# An antibody interface on a Wolbachia tetratricopeptide repeat protein

The surface covered by the antibody is made of helix ends and the loops beside them, where histidines, tyrosines and lysines offer both rings for packing and polar groups for hydrogen bonds. It belongs to a tetratricopeptide repeat protein from an unclassified Wolbachia, and the sequence may represent just one domain.

Target: MFSRSLTGSKKHYDSDHFEIVKPLANLGTVYGTLGDPQKAKELFERALPIFEKHYGSGHVQVAKLLANLGIAYGALGDHKKQEELLEQALPIFEKHYGPDHPEVAKLLAELDDI

Starting antibody Fv: VH: QVQLVQSGAEVKKPGSSVKVSCKASGYTFTDFEMHWVRQAPGQGLEWMGWIFTEDDVIQYNEKFKGRVTITADKSTSTAYMELSSLRSEDTAVYYCAREYGQQLYWGQGTTVTVSS VL: DIQMTQSPSSLSASVGDRVTITCKASQNINKLLAWYQQKPGKAPKSLISSATYLQSGVPSRFSGSGSGTDFTLTISSLQPEDFATYFCQQDYSARYTFGQGTKVEIK

Structure prediction before any mutation:
């Protein structure tokens, strides 16, 4: 949690603070695009618990991270884990966007391709 | 500290409109849904809709379709709910509420009274 | 729409009593149910999320249970500040719905 009266205690903010982790998730997406799914997976896995704490369970941003992590697992050959993570994300996408939204259609298409 | 501060009480005539504001502070406004819920005197809670300003997704309760408009101003971290064609049964306390962890965290409420 | 039905609609109890309130969903909502407390003239206050998760600052005498369609809020030993109306709410669907409320009154 960010404090208004900062004392310079950098150890509490260095690796697990949400502002640091959000760029790591973005970087994970870039690594996935560049064809390094192992690095993408590592960055998404590091980001996930901090996203869950920041956004709370059931949030669309957590679901997006789960979907991205699932895609990284699929690129590494773990299609079972891919399916599990995409299926976790699907009901959150459907709730947030509505069942006919393009983002939901994209996720269903990813699941169909497994 | 998270705070939701709503605009003051309003007395309105039937057929007019009301626009209630909800100023958020203490968190990143665009990261979370803002909900609107109303409660008529002696009645239960009725969900009206929500807005998520990061992606501009809005969901409405179909009961209010055509009468309710939910908007937000990111630069002031303020959400708005406008209800048009007011009737006496629209007399209620109107709440904004921030969604976090599948729970709602409520503003203080705005009393809207519709009377001739 | 997912209907949420609470029982009872009101109850009278004494300080120290164990109080149970039930909430029934018209379809399976997994554990996606929240409980709120509302005192007269005040906004609702969050008590429990995801059927069982006690919110920060809520006394441990409050607990939630259930999954699927049947859910329970329990106050193990009622205190004077617990006389209020309690609401359940499902967040399984985008169209949020609330139970009609349970008023807990002094006997």

All structures and outcomes here are computed, with the predicted interface scored and nothing measured. Each mutant is built from and compared with the reference, the best design up to that point. Numbering is sequential along each chain; antibody residues are labelled VH or VL, and all others belong to the target.

## The heavy-chain loops and the target's histidines

The first mutant has alanine in place of VH Phe32, a CDR-H1 residue that rests against His54, Tyr55 and His59. Computed binding goes down. Alanine makes no lasting contact, the pose shifts, and VH Asp31 leaves those same residues for a salt bridge with Lys22. The ring probably helps seat the loop.

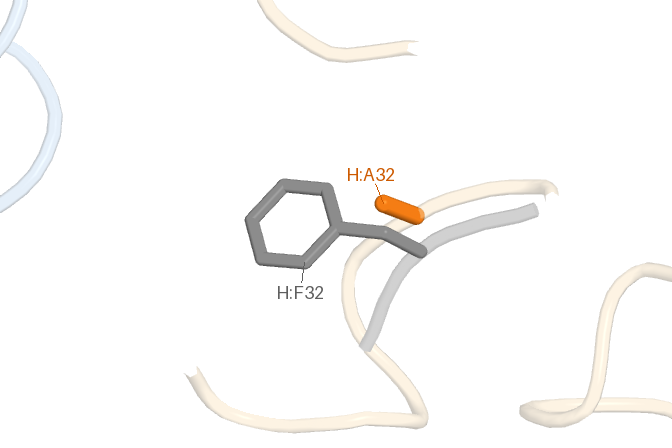
Alanine in place of VH Phe32, with the old binder laid onto the new pose and no target residue near enough to draw; close-ups show old side chains gray, new ones orange and target residues blue. The close-ups each come from a single predicted structure, whose polar contacts are dashed; the text follows the consensus of the predictions, so the two can differ.

In CDR-H2, VH Val57 lies against His96 and Tyr97. Glutamine in its place is superior by the score, and this mutant becomes the reference. Glutamine touches only His96, and VH Gln59 loses its hydrogen bond to that residue's backbone, so the contacts do not explain the gain.

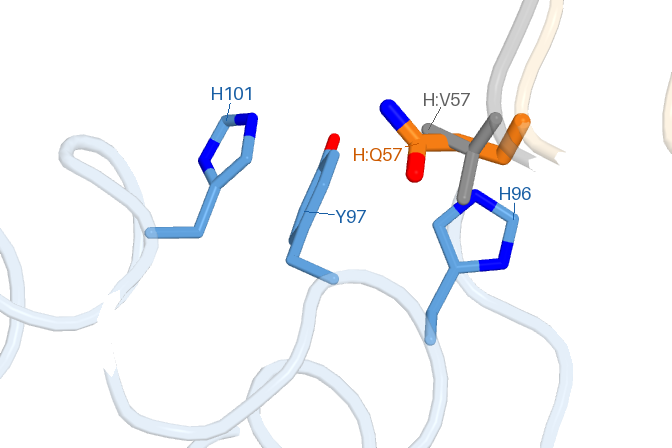
Glutamine in place of VH Val57, near His96, Tyr97 and His101.

The next mutant combines methionine in place of both VH Phe32 and VH Tyr100 with tyrosine in place of VL Asp91. The two original rings flank Tyr55, while the aspartate, in CDR-L3, forms a salt bridge with Lys95. The combination is predicted to be severely damaging. No reliable pose emerges, perhaps because ring packing and a charge pair disappear together.

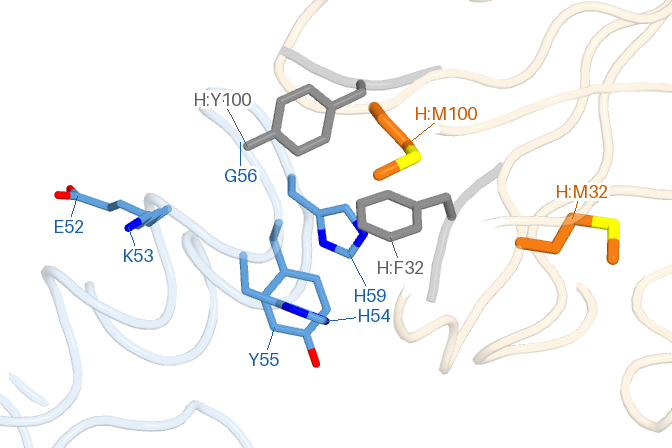
Methionines in place of VH Phe32 and VH Tyr100, laid onto the earlier pose beside Lys53 to Gly56 and His59.

Another has serine in place of VH Asp31, methionine in place of VH Phe52 and arginine in place of VH Gly101. The aspartate engages His54, Tyr55 and His59, the phenylalanine sits against His59, Val60 and His96, and the glycine grazes Tyr55 to Ser57. This mutant is inferior by the score. Serine keeps only the backbone bond to His59, methionine misses Val60, and VH Gln102 releases Ser57. Arginine's new hydrogen bonds to the Glu52 and Lys53 backbone apparently fail to compensate.

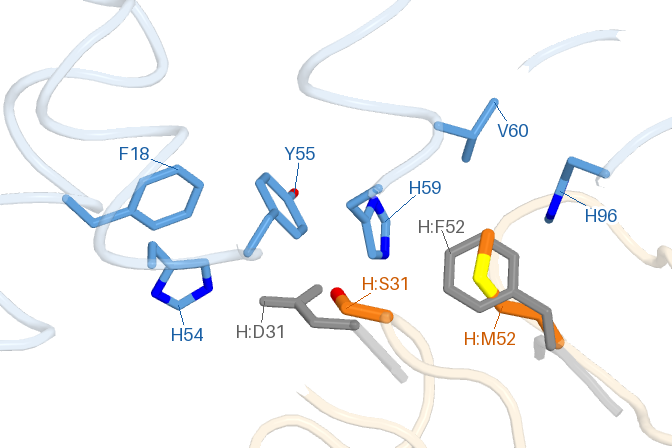
Serine in place of VH Asp31 and methionine in place of VH Phe52, with His54, Tyr55, His59, Val60 and His96.

Proline in place of VH Gly101 alters only that lightly touching CDR-H3 position. Predicted binding falls. Proline itself makes little contact, and although VH Glu54 gains a salt bridge with Lys64, VH Tyr100 loses Tyr55 and its bond to the Lys53 backbone. The loop may need glycine's conformational freedom.

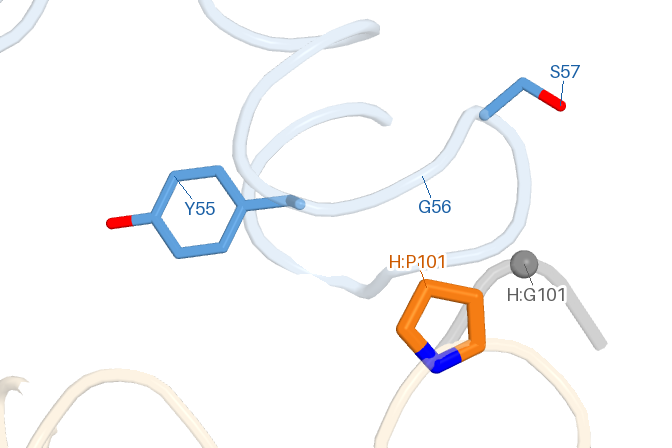
Proline in place of VH Gly101, beside Tyr55, Gly56 and Ser57.

## CDR-L3 at Lys95 and the neighbouring heavy-chain loops

Tyrosine in place of VH Phe52, the ring against His59, Val60 and His96, is paired with aspartate in place of VL Tyr96, which leans on Lys95 and hydrogen bonds to it. Computed binding goes up, and both mutations enter the reference. The new tyrosine preserves the packing and adds a hydrogen bond to Gln61, while the aspartate hardly reaches Lys95. The added hydroxyl is a plausible cause, though neither mutation is tested alone.

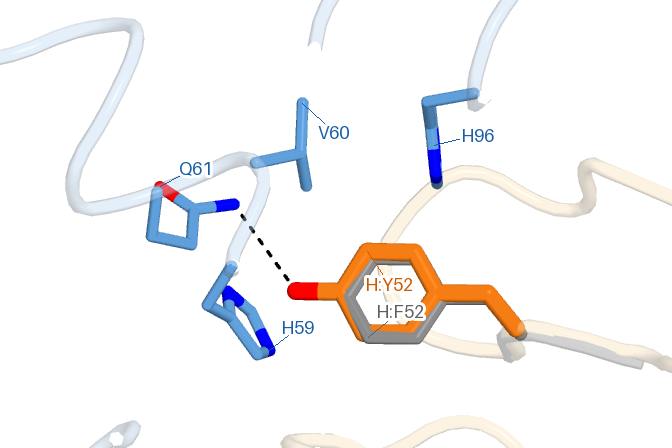
Tyrosine in place of VH Phe52, among His59, Val60, Gln61 and His96.

The following mutant carries histidine in place of VH Tyr100, asparagine in place of VL Asp91 and proline in place of VL Arg95. The tyrosine covers His54 to Gly56 and bonds to the Lys53 backbone, the aspartate pairs with Lys95, and the arginine has no stable target contact. The set is predicted to be advantageous and is carried forward. Histidine bonds to the His54 backbone and stays against Tyr55, asparagine retains a backbone bond to Lys95, and proline remains out of contact. The salt bridge to Lys95 passes to VL Asp96, and VH Gln59 bonds to the lysine's backbone. This reorganization may help, but the credit cannot be divided.

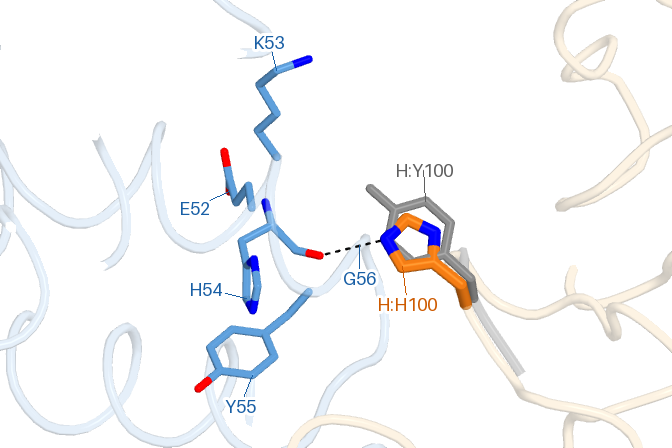
Histidine in place of VH Tyr100, alongside Glu52 to Gly56.

Starting residues return in a mutant with valine in place of VH Gln57, tyrosine in place of VH His100 and tyrosine in place of VL Asp96. In the reference these positions meet His96 and Tyr97, His54 and Tyr55, and Lys95, respectively. The result is inferior by the score. Valine keeps the same partners and VH Tyr100 regains its broader footprint, but VL Tyr96 merely packs against Lys95. Losing the salt bridge may account for the decline.

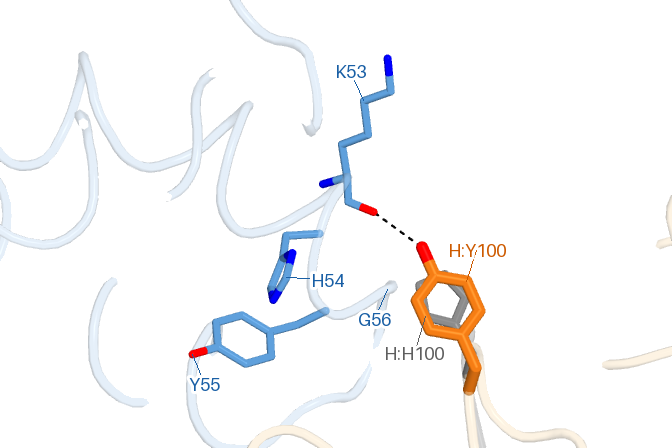
Tyrosine in place of VH His100, alongside Lys53 to Gly56.

VL Ser93 only brushes Lys95. Aspartate in its place is predicted to be tolerated, scoring about the same, and the reference stands. The new carboxylate forms no salt bridge, suggesting that nearby charge achieves little without a suitable geometry.

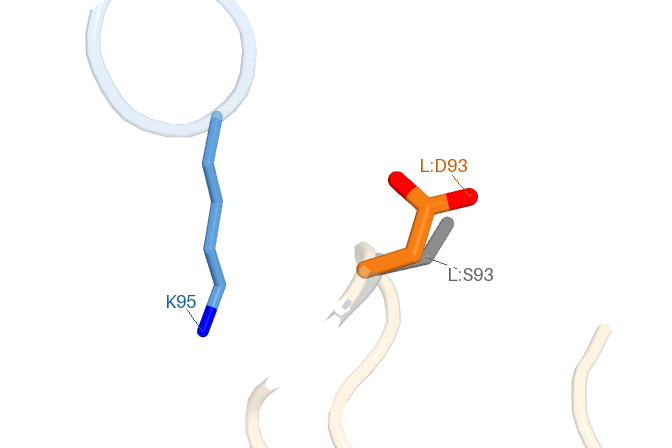
Aspartate in place of VL Ser93, near Lys95.

## CDR-H2 around His96

Methionine in place of VH Phe32, which now contacts His54 and Tyr55, accompanies arginine in place of VH Tyr52, the partner of His59, Val60, Gln61 and His96. Computed binding drops sharply. With no dependable pose, one can only infer that flexible chains substitute poorly for one or both rings.

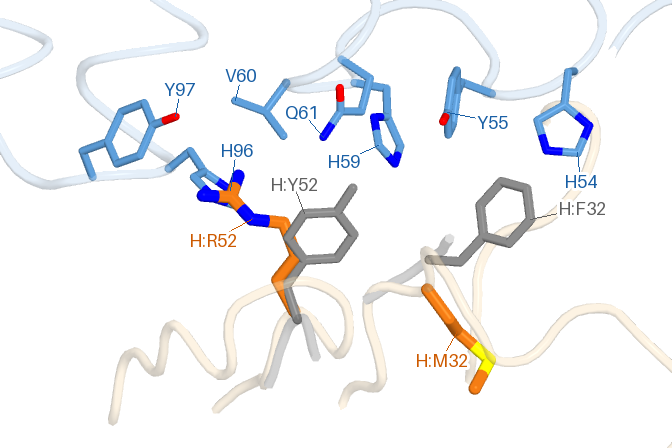
Methionine in place of VH Phe32 and arginine in place of VH Tyr52, laid onto the earlier pose near Tyr55, His59 and His96.

VH Asp55 hydrogen bonds to His96. With serine in its place, computed binding goes down. Serine scarcely touches the histidine, and VH Gln57 loses Tyr97; the shorter, neutral side chain seems unable to sustain the bond.

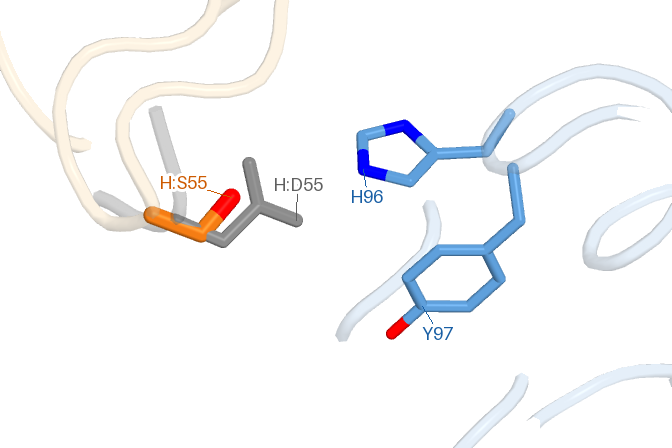
Serine in place of VH Asp55, near His96 and Tyr97.

Threonine in place of VH Asp55 offers His96 a branched side chain instead. This is predicted to be damaging. Threonine holds no consistent contact, and VH Gln57 again loses Tyr97. Both results suggest that a small hydroxyl residue cannot replace the carboxylate's reach and charge.

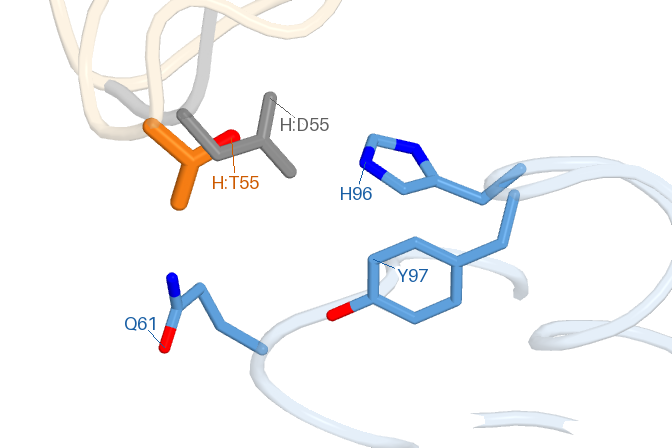
Threonine in place of VH Asp55, near Gln61, His96 and Tyr97.

## The Tyr55 patch and contacts across the site

One mutant has glycine in place of both VH Asp31 and VL Asp96, with threonine in place of VH Gly101. The aspartates serve His54, Tyr55 and His59 on one side and Lys95 on the other, while the original glycine skims Tyr55 to Ser57. The mutant is far inferior by the score. VH Gly31 keeps only its backbone bond to His59, VL Gly96 loses Lys95, and threonine adds little. VH Glu99 takes up the lysine, but VH Asp55 and VH Gln57 release His96, so both sides probably loosen.

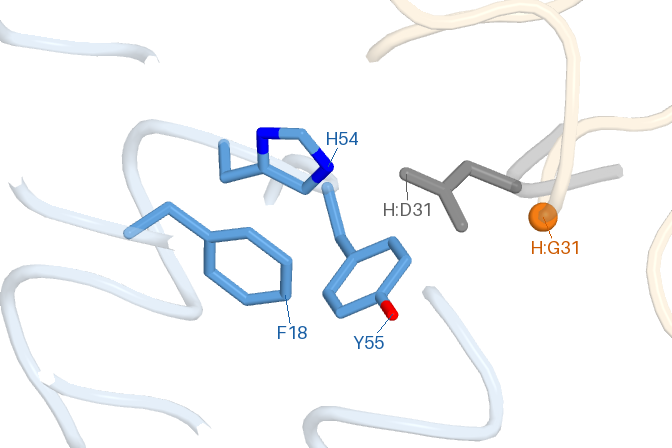
Glycine in place of VH Asp31, near Phe18, His54 and Tyr55.

Within CDR-H3, isoleucine in place of VH His100, which engages His54 and Tyr55, comes with phenylalanine in place of the marginally contacting VH Gly101. Predicted binding declines. Phenylalanine settles against Tyr55 and Gly56, but isoleucine makes only glancing contact and cannot supply a side-chain hydrogen bond. The added packing apparently does not repay the loss.

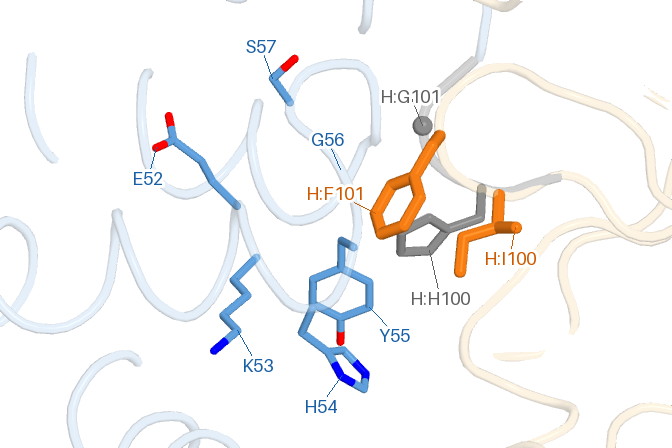
Isoleucine in place of VH His100 and phenylalanine in place of VH Gly101, beside Glu52 to Ser57.

Leucine in place of both VH Phe32 and VH Asp55, with histidine in place of VH Gln57, changes residues contacting His54, Tyr55, His96 and Tyr97. Computed binding falls steeply. The pose is uncertain, though the single mutants suggest that losing the ring and the carboxylate contributes.

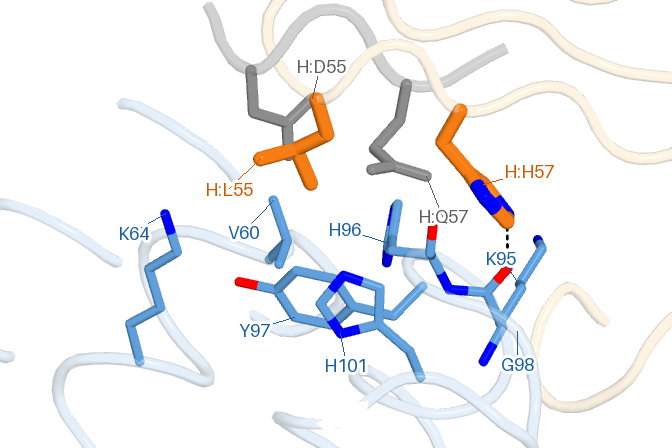
Leucine in place of VH Asp55 and histidine in place of VH Gln57, laid onto the earlier pose around Lys95 to Tyr97.

Arginine in place of VH Asp31, tryptophan in place of VH Tyr52 and alanine in place of VH Gly101 alter the residues that meet His54, Tyr55, His59 to Gln61 and His96. The mutant is predicted to be strongly damaging. No trustworthy pose is found; charge reversal and added bulk are possible reasons.

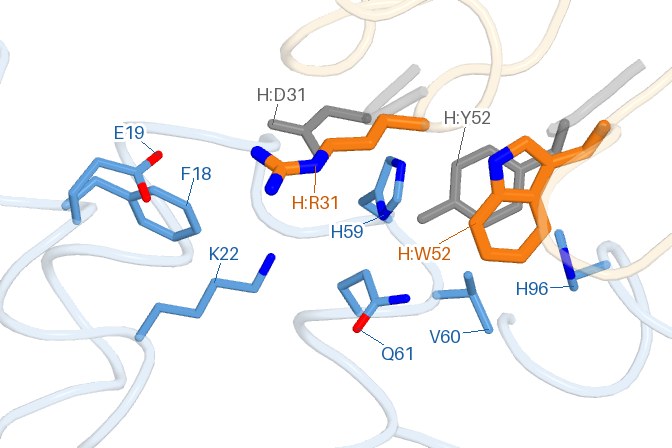
Arginine in place of VH Asp31 and tryptophan in place of VH Tyr52, laid onto the earlier pose near Lys22, His59 and His96.

Phenylalanine in place of both VH Glu33 and VH Gly101 is combined with glycine in place of VL Asn91. The first two positions lightly touch His96 and Tyr55 to Ser57, respectively, and the asparagine makes a backbone bond to Lys95. By the score, this mutant is much inferior. Its placement is unresolved, leaving crowding by the new rings a conjecture.

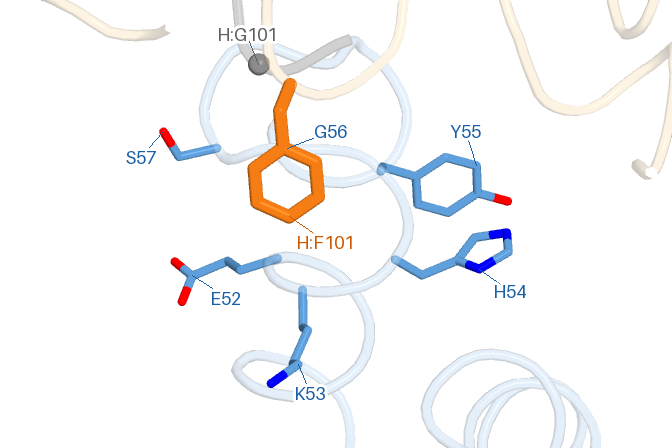
Phenylalanine in place of VH Gly101, laid onto the earlier pose beside Glu52 to Ser57.

## The interface as a whole

The best design carries VH Tyr52, Gln57 and His100 with VL Asn91, Pro95 and Asp96. It is far superior to the start by the score, and its interface is predicted with confidence.

Final Fv: VH: QVQLVQSGAEVKKPGSSVKVSCKASGYTFTDFEMHWVRQAPGQGLEWMGWIYTEDDQIQYNEKFKGRVTITADKSTSTAYMELSSLRSEDTAVYYCAREHGQQLYWGQGTTVTVSS VL: DIQMTQSPSSLSASVGDRVTITCKASQNINKLLAWYQQKPGKAPKSLISSATYLQSGVPSRFSGSGSGTDFTLTISSLQPEDFATYFCQQNYSAPDTFGQGTKVEIK

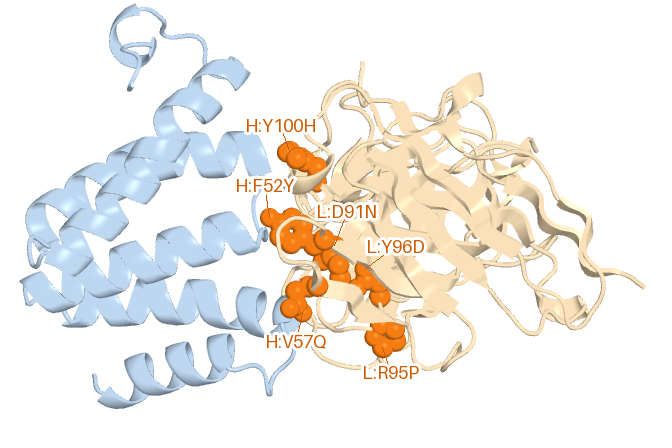
The final complex, with the target pale blue, the binder pale orange and side chains that differ from the start as orange spheres.

Against His54 and Tyr55, the predictions favor phenylalanine at VH 32, supported by aspartate at VH 31 and histidine at VH 100. Beside the Gly56 loop they favor glycine at VH 101, with VH Gln102 bonding to Ser57. Around His96 they favor aspartate at VH 55, glutamine at VH 57 and, next to the unvaried VH Trp50, a tyrosine at VH 52 that also reaches Gln61. Lys95 appears best served by a well-placed carboxylate, here VL Asp96.

Single mutants give the clearest evidence of what to avoid: alanine at VH 32, small hydroxyl residues at VH 55 and proline at VH 101. Preferences at VH 31, 52 and 100 and at VL 96 rest on combined mutations and are less certain. Overall, the predictions favor rings against the target's rings, with polar groups positioned to reach specific partners.